Nanobody variants against the disulfide bond reductase DsbH

The surface of DsbH covered by this nanobody lay where helices meet beta strands. It offered phenylalanines and small aliphatic side chains, some exposed backbone, and a rim of charged residues. None of the nanobodies described here was made or assayed, so every structure and every effect on binding is a prediction.

Target sequence: MKKIVLIALFLIGAANLQAQELKWYTDVREAITVSNKEQKPMLMFFTGSDWCGWCIRLQNEVLKTAEFKKWATDNVVLVELDYPRSVPQTPELKSQNNELQQAFGIQGFPTIFFTSAETKDGRVNFKGLGKTGYVAGGPSAWLTVAEGIVHPKKM

Starting nanobody: ELQLVESGGGLVQAGGSLTVSCAASGFDIDSVNMHWSRQAPGKERELVATIYILGDTKYADTVKGRFTISRDNAKNTLYLQMNSLKPEDTAMYYCARTEYASLGKKYWGQGTQVTVSG

Predicted complex (target, then binder):
Amino acid sequence: MKKIVLIALFLIGAANLQAQELKWYTDVREAITVSNKEQKPMLMFFTGSDWCGWCIRLQNEVLKTAEFKKWATDNVVLVELDYPRSVPQTPELKSQNNELQQAFGIQGFPTIFFTSAETKDGRVNFKGLGKTGYVAGGPSAWLTVAEGIVHPKKM
Amino acid sequence: ELQLVESGGGLVQAGGSLTVSCAASGFDIDSVNMHWSRQAPGKERELVATIYILGDTKYADTVKGRFTISRDNAKNTLYLQMNSLKPEDTAMYYCARTEYASLGKKYWGQGTQVTVSG
């Protein structure tokens, strides 16, 4: 009886772990709502998914790793802002992404921008925390930079 | 009750310097992109400088190297330091914030006049 209970608890735990995938938002208004509810800043990933070599390297070396998934689940709300060249986007998504590129002064890809936001009287105001891009040294090196941006030393 | 109030304009001789200011209320000045634009009589409004949320700056070619945009977040105030002024810099100077809910729109102040003589 004790062995059967232990096996059942193990199977339940394994199923829960397998079901946890990172959620990447593409609608920034939805992401702001989640960010405020969970009291986590947004990680905004400005990327060219079908043309940007350094963006693909950042994804493969960091953003797709288990280390990043664990850190991101606890620390941020993930937002993808994609600028593809060969895949069409809806006018609404394209307009949103172009507006956000201008809003944060994004001049190169990849850029990871960390921010929170609030909406007051129909206006969005951002609290920018910092930015980074590609960082050599795998997820450990990249996450050291990201951790310093998201959890800076308090004054 | 969002407000942008420019001040510090005036008459200055060519080659001189002047700082104009923009006091912001109703929002934090580092929560949005802030801009200086200018409009000379009979001309279209021209973007002069931008300061982005994280503090990066960009300038029009006509003022690059002579003008500096900055902000003081504690005073919630935007500045434009203008050096080596030319008569062509004579204009009404406006500060603006980006309105993210509408593509390409800005919220504008009332402006401050800068006149460069000689």

Residues are numbered sequentially along each chain, without an antibody numbering scheme. All edits were to the binder, and each design was built on and compared with the incumbent, the best design up to that point.

Design 1 combined Y52G in CDR2 with E99V in CDR3. Y52 had rested on target G105, and binder E99 had formed a salt bridge with target R123. Predicted binding was much weaker, and the starting design stayed. The complex could not be modelled reliably, so there were no new contacts to interpret. Losing either the aromatic ring or the charge pair could have contributed.

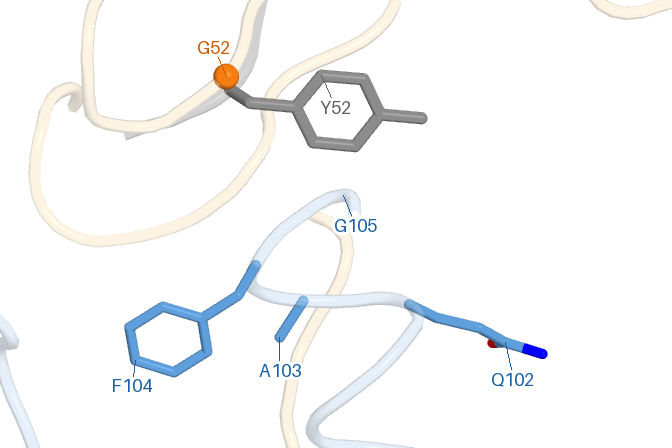
Y52G near target Q102, A103, F104 and G105, with the old side chain in gray, the new one in orange and target residues in blue. Only one of the repeated predictions is pictured each time, with dashes for its possible hydrogen bonds; a bond that most other predictions lack is treated as absent in the text.

Design 2 carried R97W in CDR3, where the arginine had hydrogen bonded to target N125. Predicted binding was essentially unchanged, and the edit was not kept. The tryptophan found no lasting partner. Binder L2, S31 and I53 lost some packing, while I53 gained target F113 and binder Y100 gained target E99. These shifts may have balanced out, and the arginine's hydrogen bond appeared dispensable.

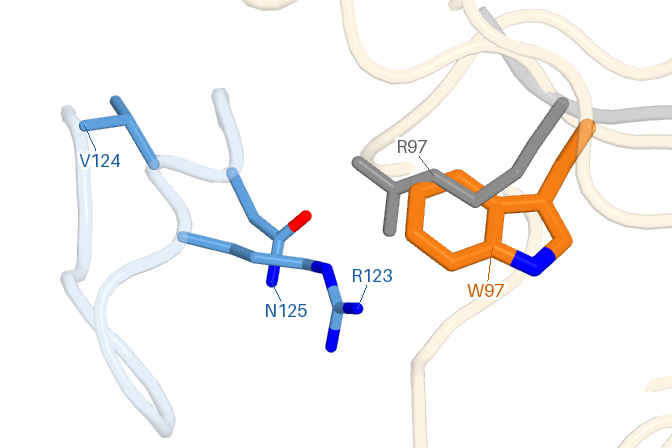
R97W beside target R123, V124 and N125.

Design 3 paired S31L in CDR1 with E99W. S31 had lain against target N125, its backbone hydrogen bonded to that of target F126, and binder E99 had paired with target R123. This was a poorer predicted binder and was set aside. Its placement on the target was uncertain. Leucine may have crowded the backbone pairing, and tryptophan could not replace the salt bridge.

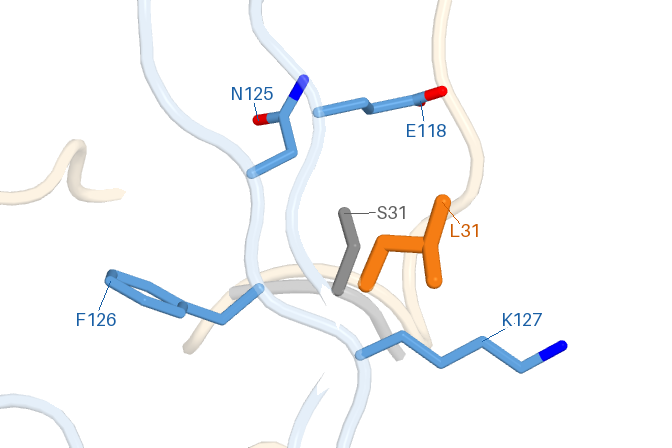
S31L with target E118, N125, F126 and K127.

Design 4 replaced two tyrosines through Y52L and Y100N. Y52 had covered target G105, while Y100 in CDR3 had touched target A103 and F126. The edits were predicted to impair binding and were dropped. No dependable model of the complex emerged, but both edits removed a broad ring that probably buried nonpolar surface.

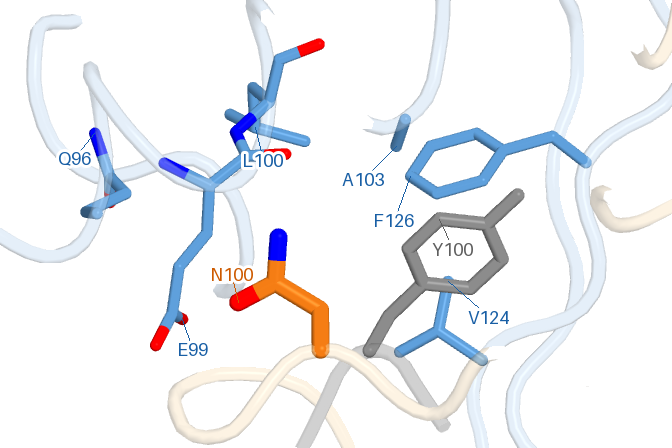
Y100N among target Q96, E99, L100, A103, V124 and F126.

Design 5 made S31Y, at the contact with target N125 and F126, and Y52F, over target G105. Predicted binding was weaker, leaving the incumbent in place. The binder had no well-defined position. Since phenylalanine preserved the ring at 52, bulk at 31 was a plausible cause, although the missing hydroxyl at 52 could also have mattered.

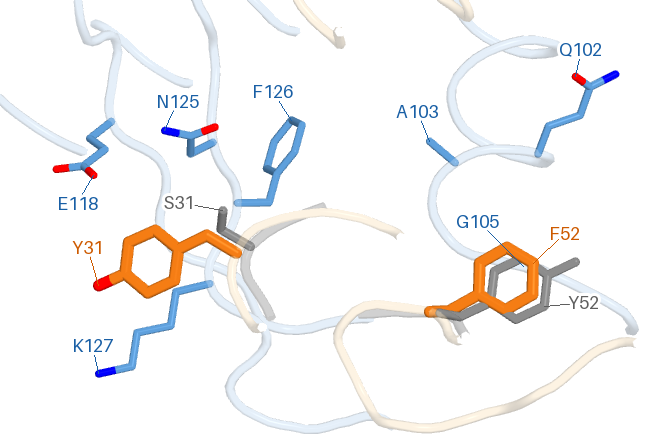
S31Y and Y52F with target Q102, A103, G105, E118, N125, F126 and K127.

Design 6 joined L54F in CDR2 to E99R. L54 had nestled against target F113, G128, G130 and K131, and binder E99 had offset the charge of target R123. The result was a poorer predicted binder, also discarded. With no trustworthy structure, the explanation rested on chemistry: arginine would face a like charge, and phenylalanine might be too large for the leucine's site.

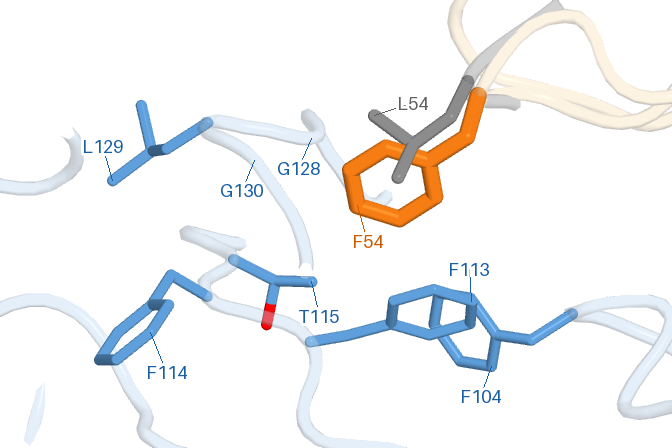
L54F against target F104, F113, F114, T115, G128, L129 and G130.

Design 7 carried only E99D, shortening the acid paired with target R123. Predicted binding held about level, and the incumbent kept its glutamate. Aspartate preserved both the packing and the salt bridge, suggesting that exact length mattered little while the negative charge remained.

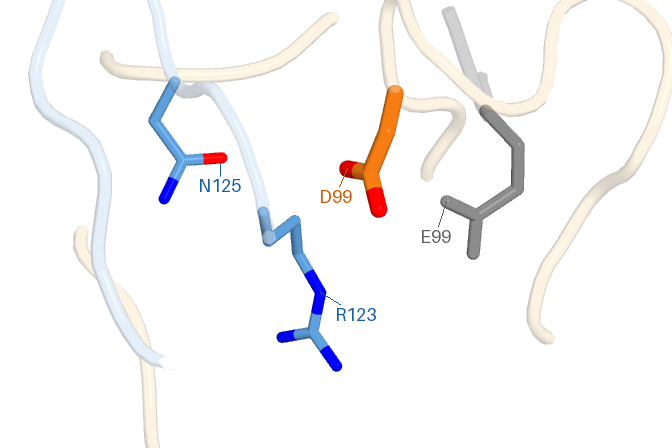
E99D next to target R123 and N125.

Design 8 combined G26K in CDR1 with L103G in CDR3. G26 had made no consistent contact, and L103 had leaned on target E99. Predicted binding was stronger, and this design became the incumbent. K26 did not engage the target, and G103 only grazed target E99. Binder D28 gained a salt bridge with target K127, while I53 lost its contact with target F126 and R97 its hydrogen bond to target N125. The loops may have settled differently, but the contacts did not clearly explain the gain or assign it to either edit.

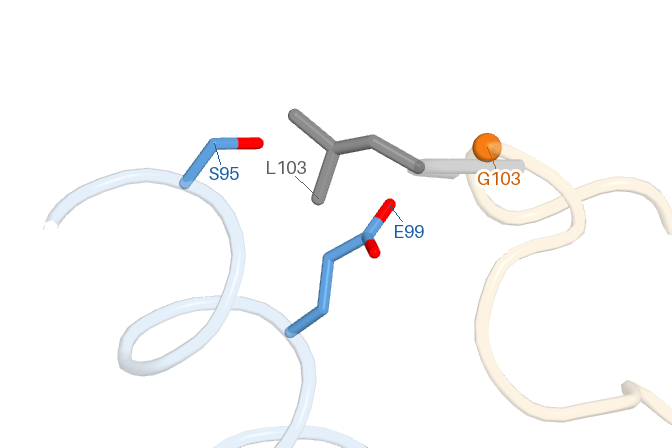
L103G near target S95 and E99.

Design 9 introduced D56W in CDR2 and Y100W. D56 had formed a salt bridge with target K131, and in the new incumbent Y100 had lain among target E99, L100, V124 and F126. The pair was predicted to impair binding severely and was rejected. The bound arrangement was unresolved. A lost charge pair, an oversized ring at 100, or both could have been responsible.

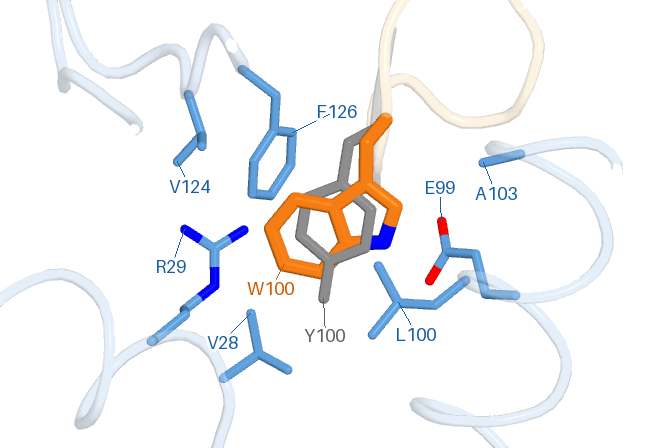
Y100W among target V28, R29, E99, L100, A103, V124 and F126.

Design 10 made the single CDR3 edit A101L, where alanine had only brushed target R29 and E99. It was a much better predicted binder and took over as incumbent. L101 packed against target R29 and L100 and made backbone hydrogen bonds with target R29 and E99. Binder V32, Y52 and I53 gained packing on target N125, A103 and F113, respectively, although Y100 lost target L100. Leucine probably filled space against the helices that alanine had left open, helping the other loops to seat.

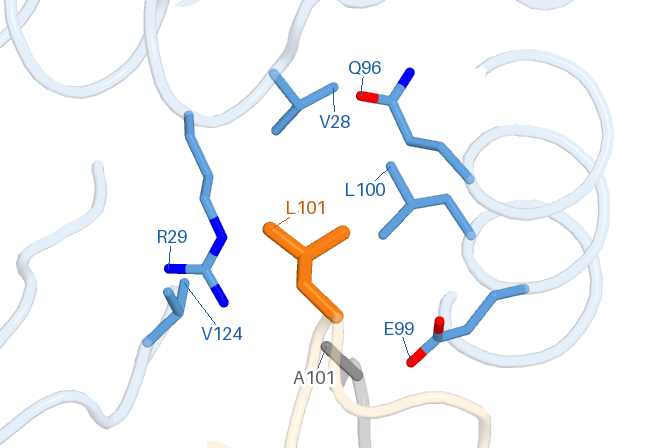
A101L with target V28, R29, Q96, E99, L100 and V124.

Design 11 changed CDR1 through S31T and N33A. S31 had still contacted target N125 and F126, and N33 had hydrogen bonded to the backbone of target A103. The edits were predicted to improve binding, and both were carried forward. T31 retained the serine's contacts and added a hydrogen bond to target N125, whereas A33 scarcely reached target A103. Threonine, small and well suited to strand geometry, may have fitted this spot better, but its effect was not separated from that of N33A.

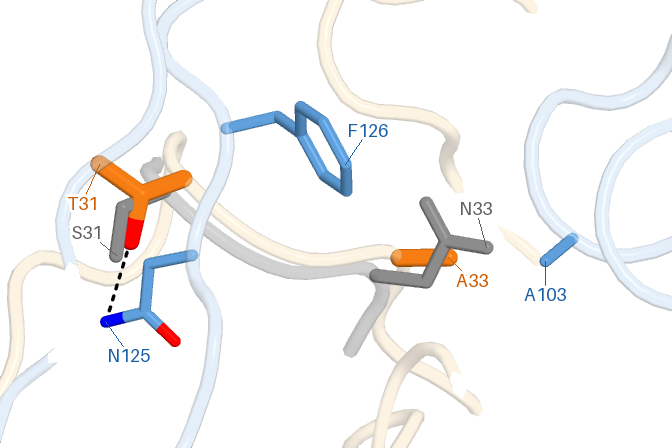
S31T and N33A beside target A103, N125 and F126.

Design 12 paired I53L in CDR2 with G103K. I53 had touched target F104, F113, F126 and G128, and G103 had by then formed a backbone hydrogen bond with target E99. Predicted binding was about the same, so neither edit was adopted. L53 kept the phenylalanines but lost target G128, and K103 kept the backbone bond. Binder L101 gained target V28, while V32 lost target N125. The aromatic patch seemed to accept either aliphatic isomer, and the bond at 103 did not require glycine.

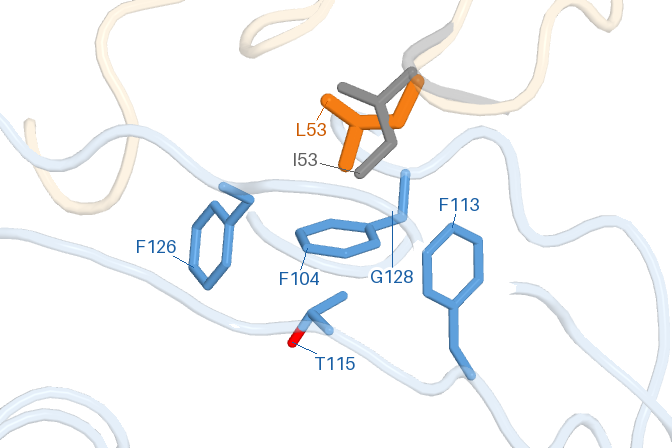
I53L against target F104, F113, T115, F126 and G128.

Design 13 carried G104S in CDR3, at a glycine in only faint contact with target E99. It was a comparable predicted binder, and the incumbent stood. S104 made a backbone hydrogen bond with target E99. Such a bond at the rim may have been worth little more than the bond to water it would replace.

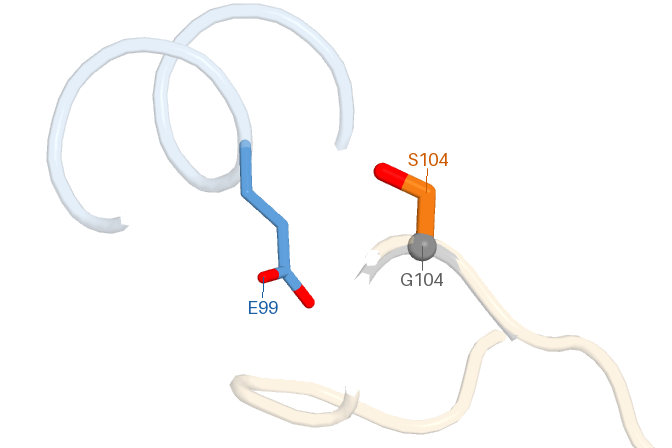
G104S next to target E99.

Design 14 combined T31V and L101R. T31 had hydrogen bonded with target N125 and F126, and L101 had engaged target R29, E99 and L100. Predicted binding was far weaker, and both edits were dropped. V31 kept its packing and backbone pairing but lost the hydrogen bond to target N125. R101 lost target L100 and the backbone bond to target R29, and placed its positive charge near that arginine. Binder V32, I53 and Y100 each lost packing, although Y100 gained target L100 and G104 bonded to target E99. Charge repulsion was a likely cause, possibly compounded by the missing hydroxyl at 31.

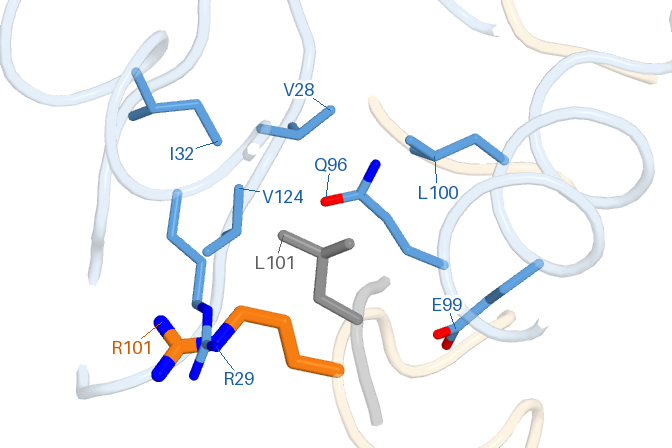
L101R among target V28, R29, I32, Q96, E99, L100 and V124.

Design 15 made Y52L and G104E. Y52 had spread across target A103, F104 and G105, while G104 had hardly touched target E99. This was a poorer predicted binder and did not displace the incumbent. L52 only skimmed the surface the tyrosine had covered, and E104 gained packing and a backbone hydrogen bond with target E99. The loss of the ring probably cost more than those contacts returned, though bringing two acids together may also have hurt.

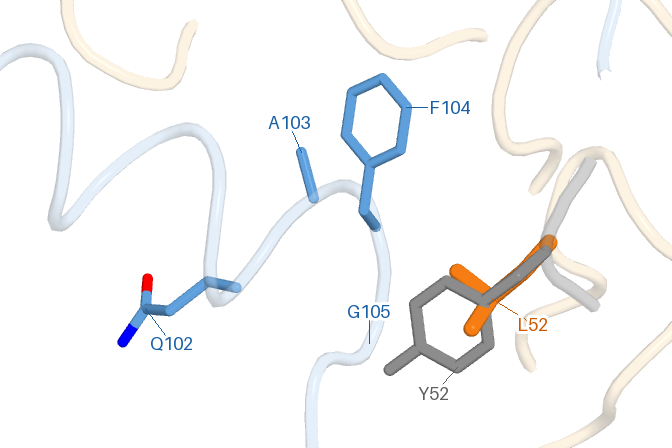
Y52L over target Q102, A103, F104 and G105.

The best design overall was design 11, a far better predicted binder than the start, with a confidently modelled interface. It carried G26K, S31T, N33A, A101L and L103G.

Final nanobody: ELQLVESGGGLVQAGGSLTVSCAASKFDIDTVAMHWSRQAPGKERELVATIYILGDTKYADTVKGRFTISRDNAKNTLYLQMNSLKPEDTAMYYCARTEYLSGGKKYWGQGTQVTVSG

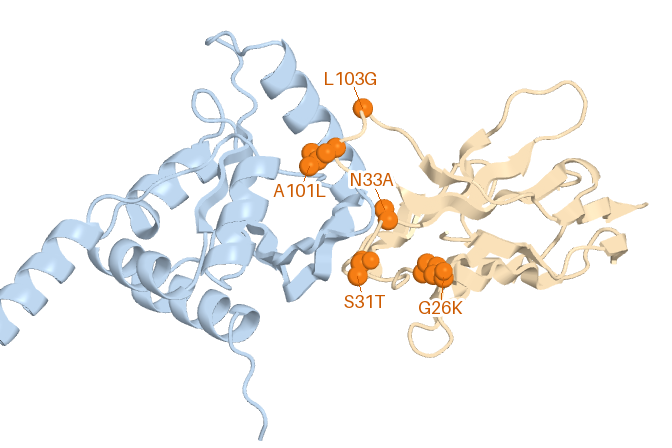
The final complex, with the target in pale blue, the binder in pale orange and side chains that differ from the start as orange spheres.

Against this target, the predictions favored a nonpolar core supplied by CDR2 and CDR3. The clearest single preference was leucine at binder position 101, against target R29 and L100. Aliphatic residues at 53 and 54 covered the patch around target F113, with isoleucine or leucine apparently serving at 53. Tyrosine at 52 lay over target A103 to G105, and tyrosine at 100 reached target A103, F104, V124 and F126.

Around that core, the predictions favored a small hydroxyl-bearing residue at 31, next to target N125 and paired with the backbone of target F126. They also favored acids facing target K131 and R123: aspartate at 56, and glutamate or aspartate at 99. Binder residues 101 to 103 held target E99 through backbone hydrogen bonds, while further contacts from 104 brought no evident benefit.

The changes to avoid were positive charge at 99 or 101, bulk at 31, 54 or 56, loss of either acid, and replacement of either tyrosine. Each appeared only alongside another edit, so these cautions remained inferences from designs with weaker predicted binding.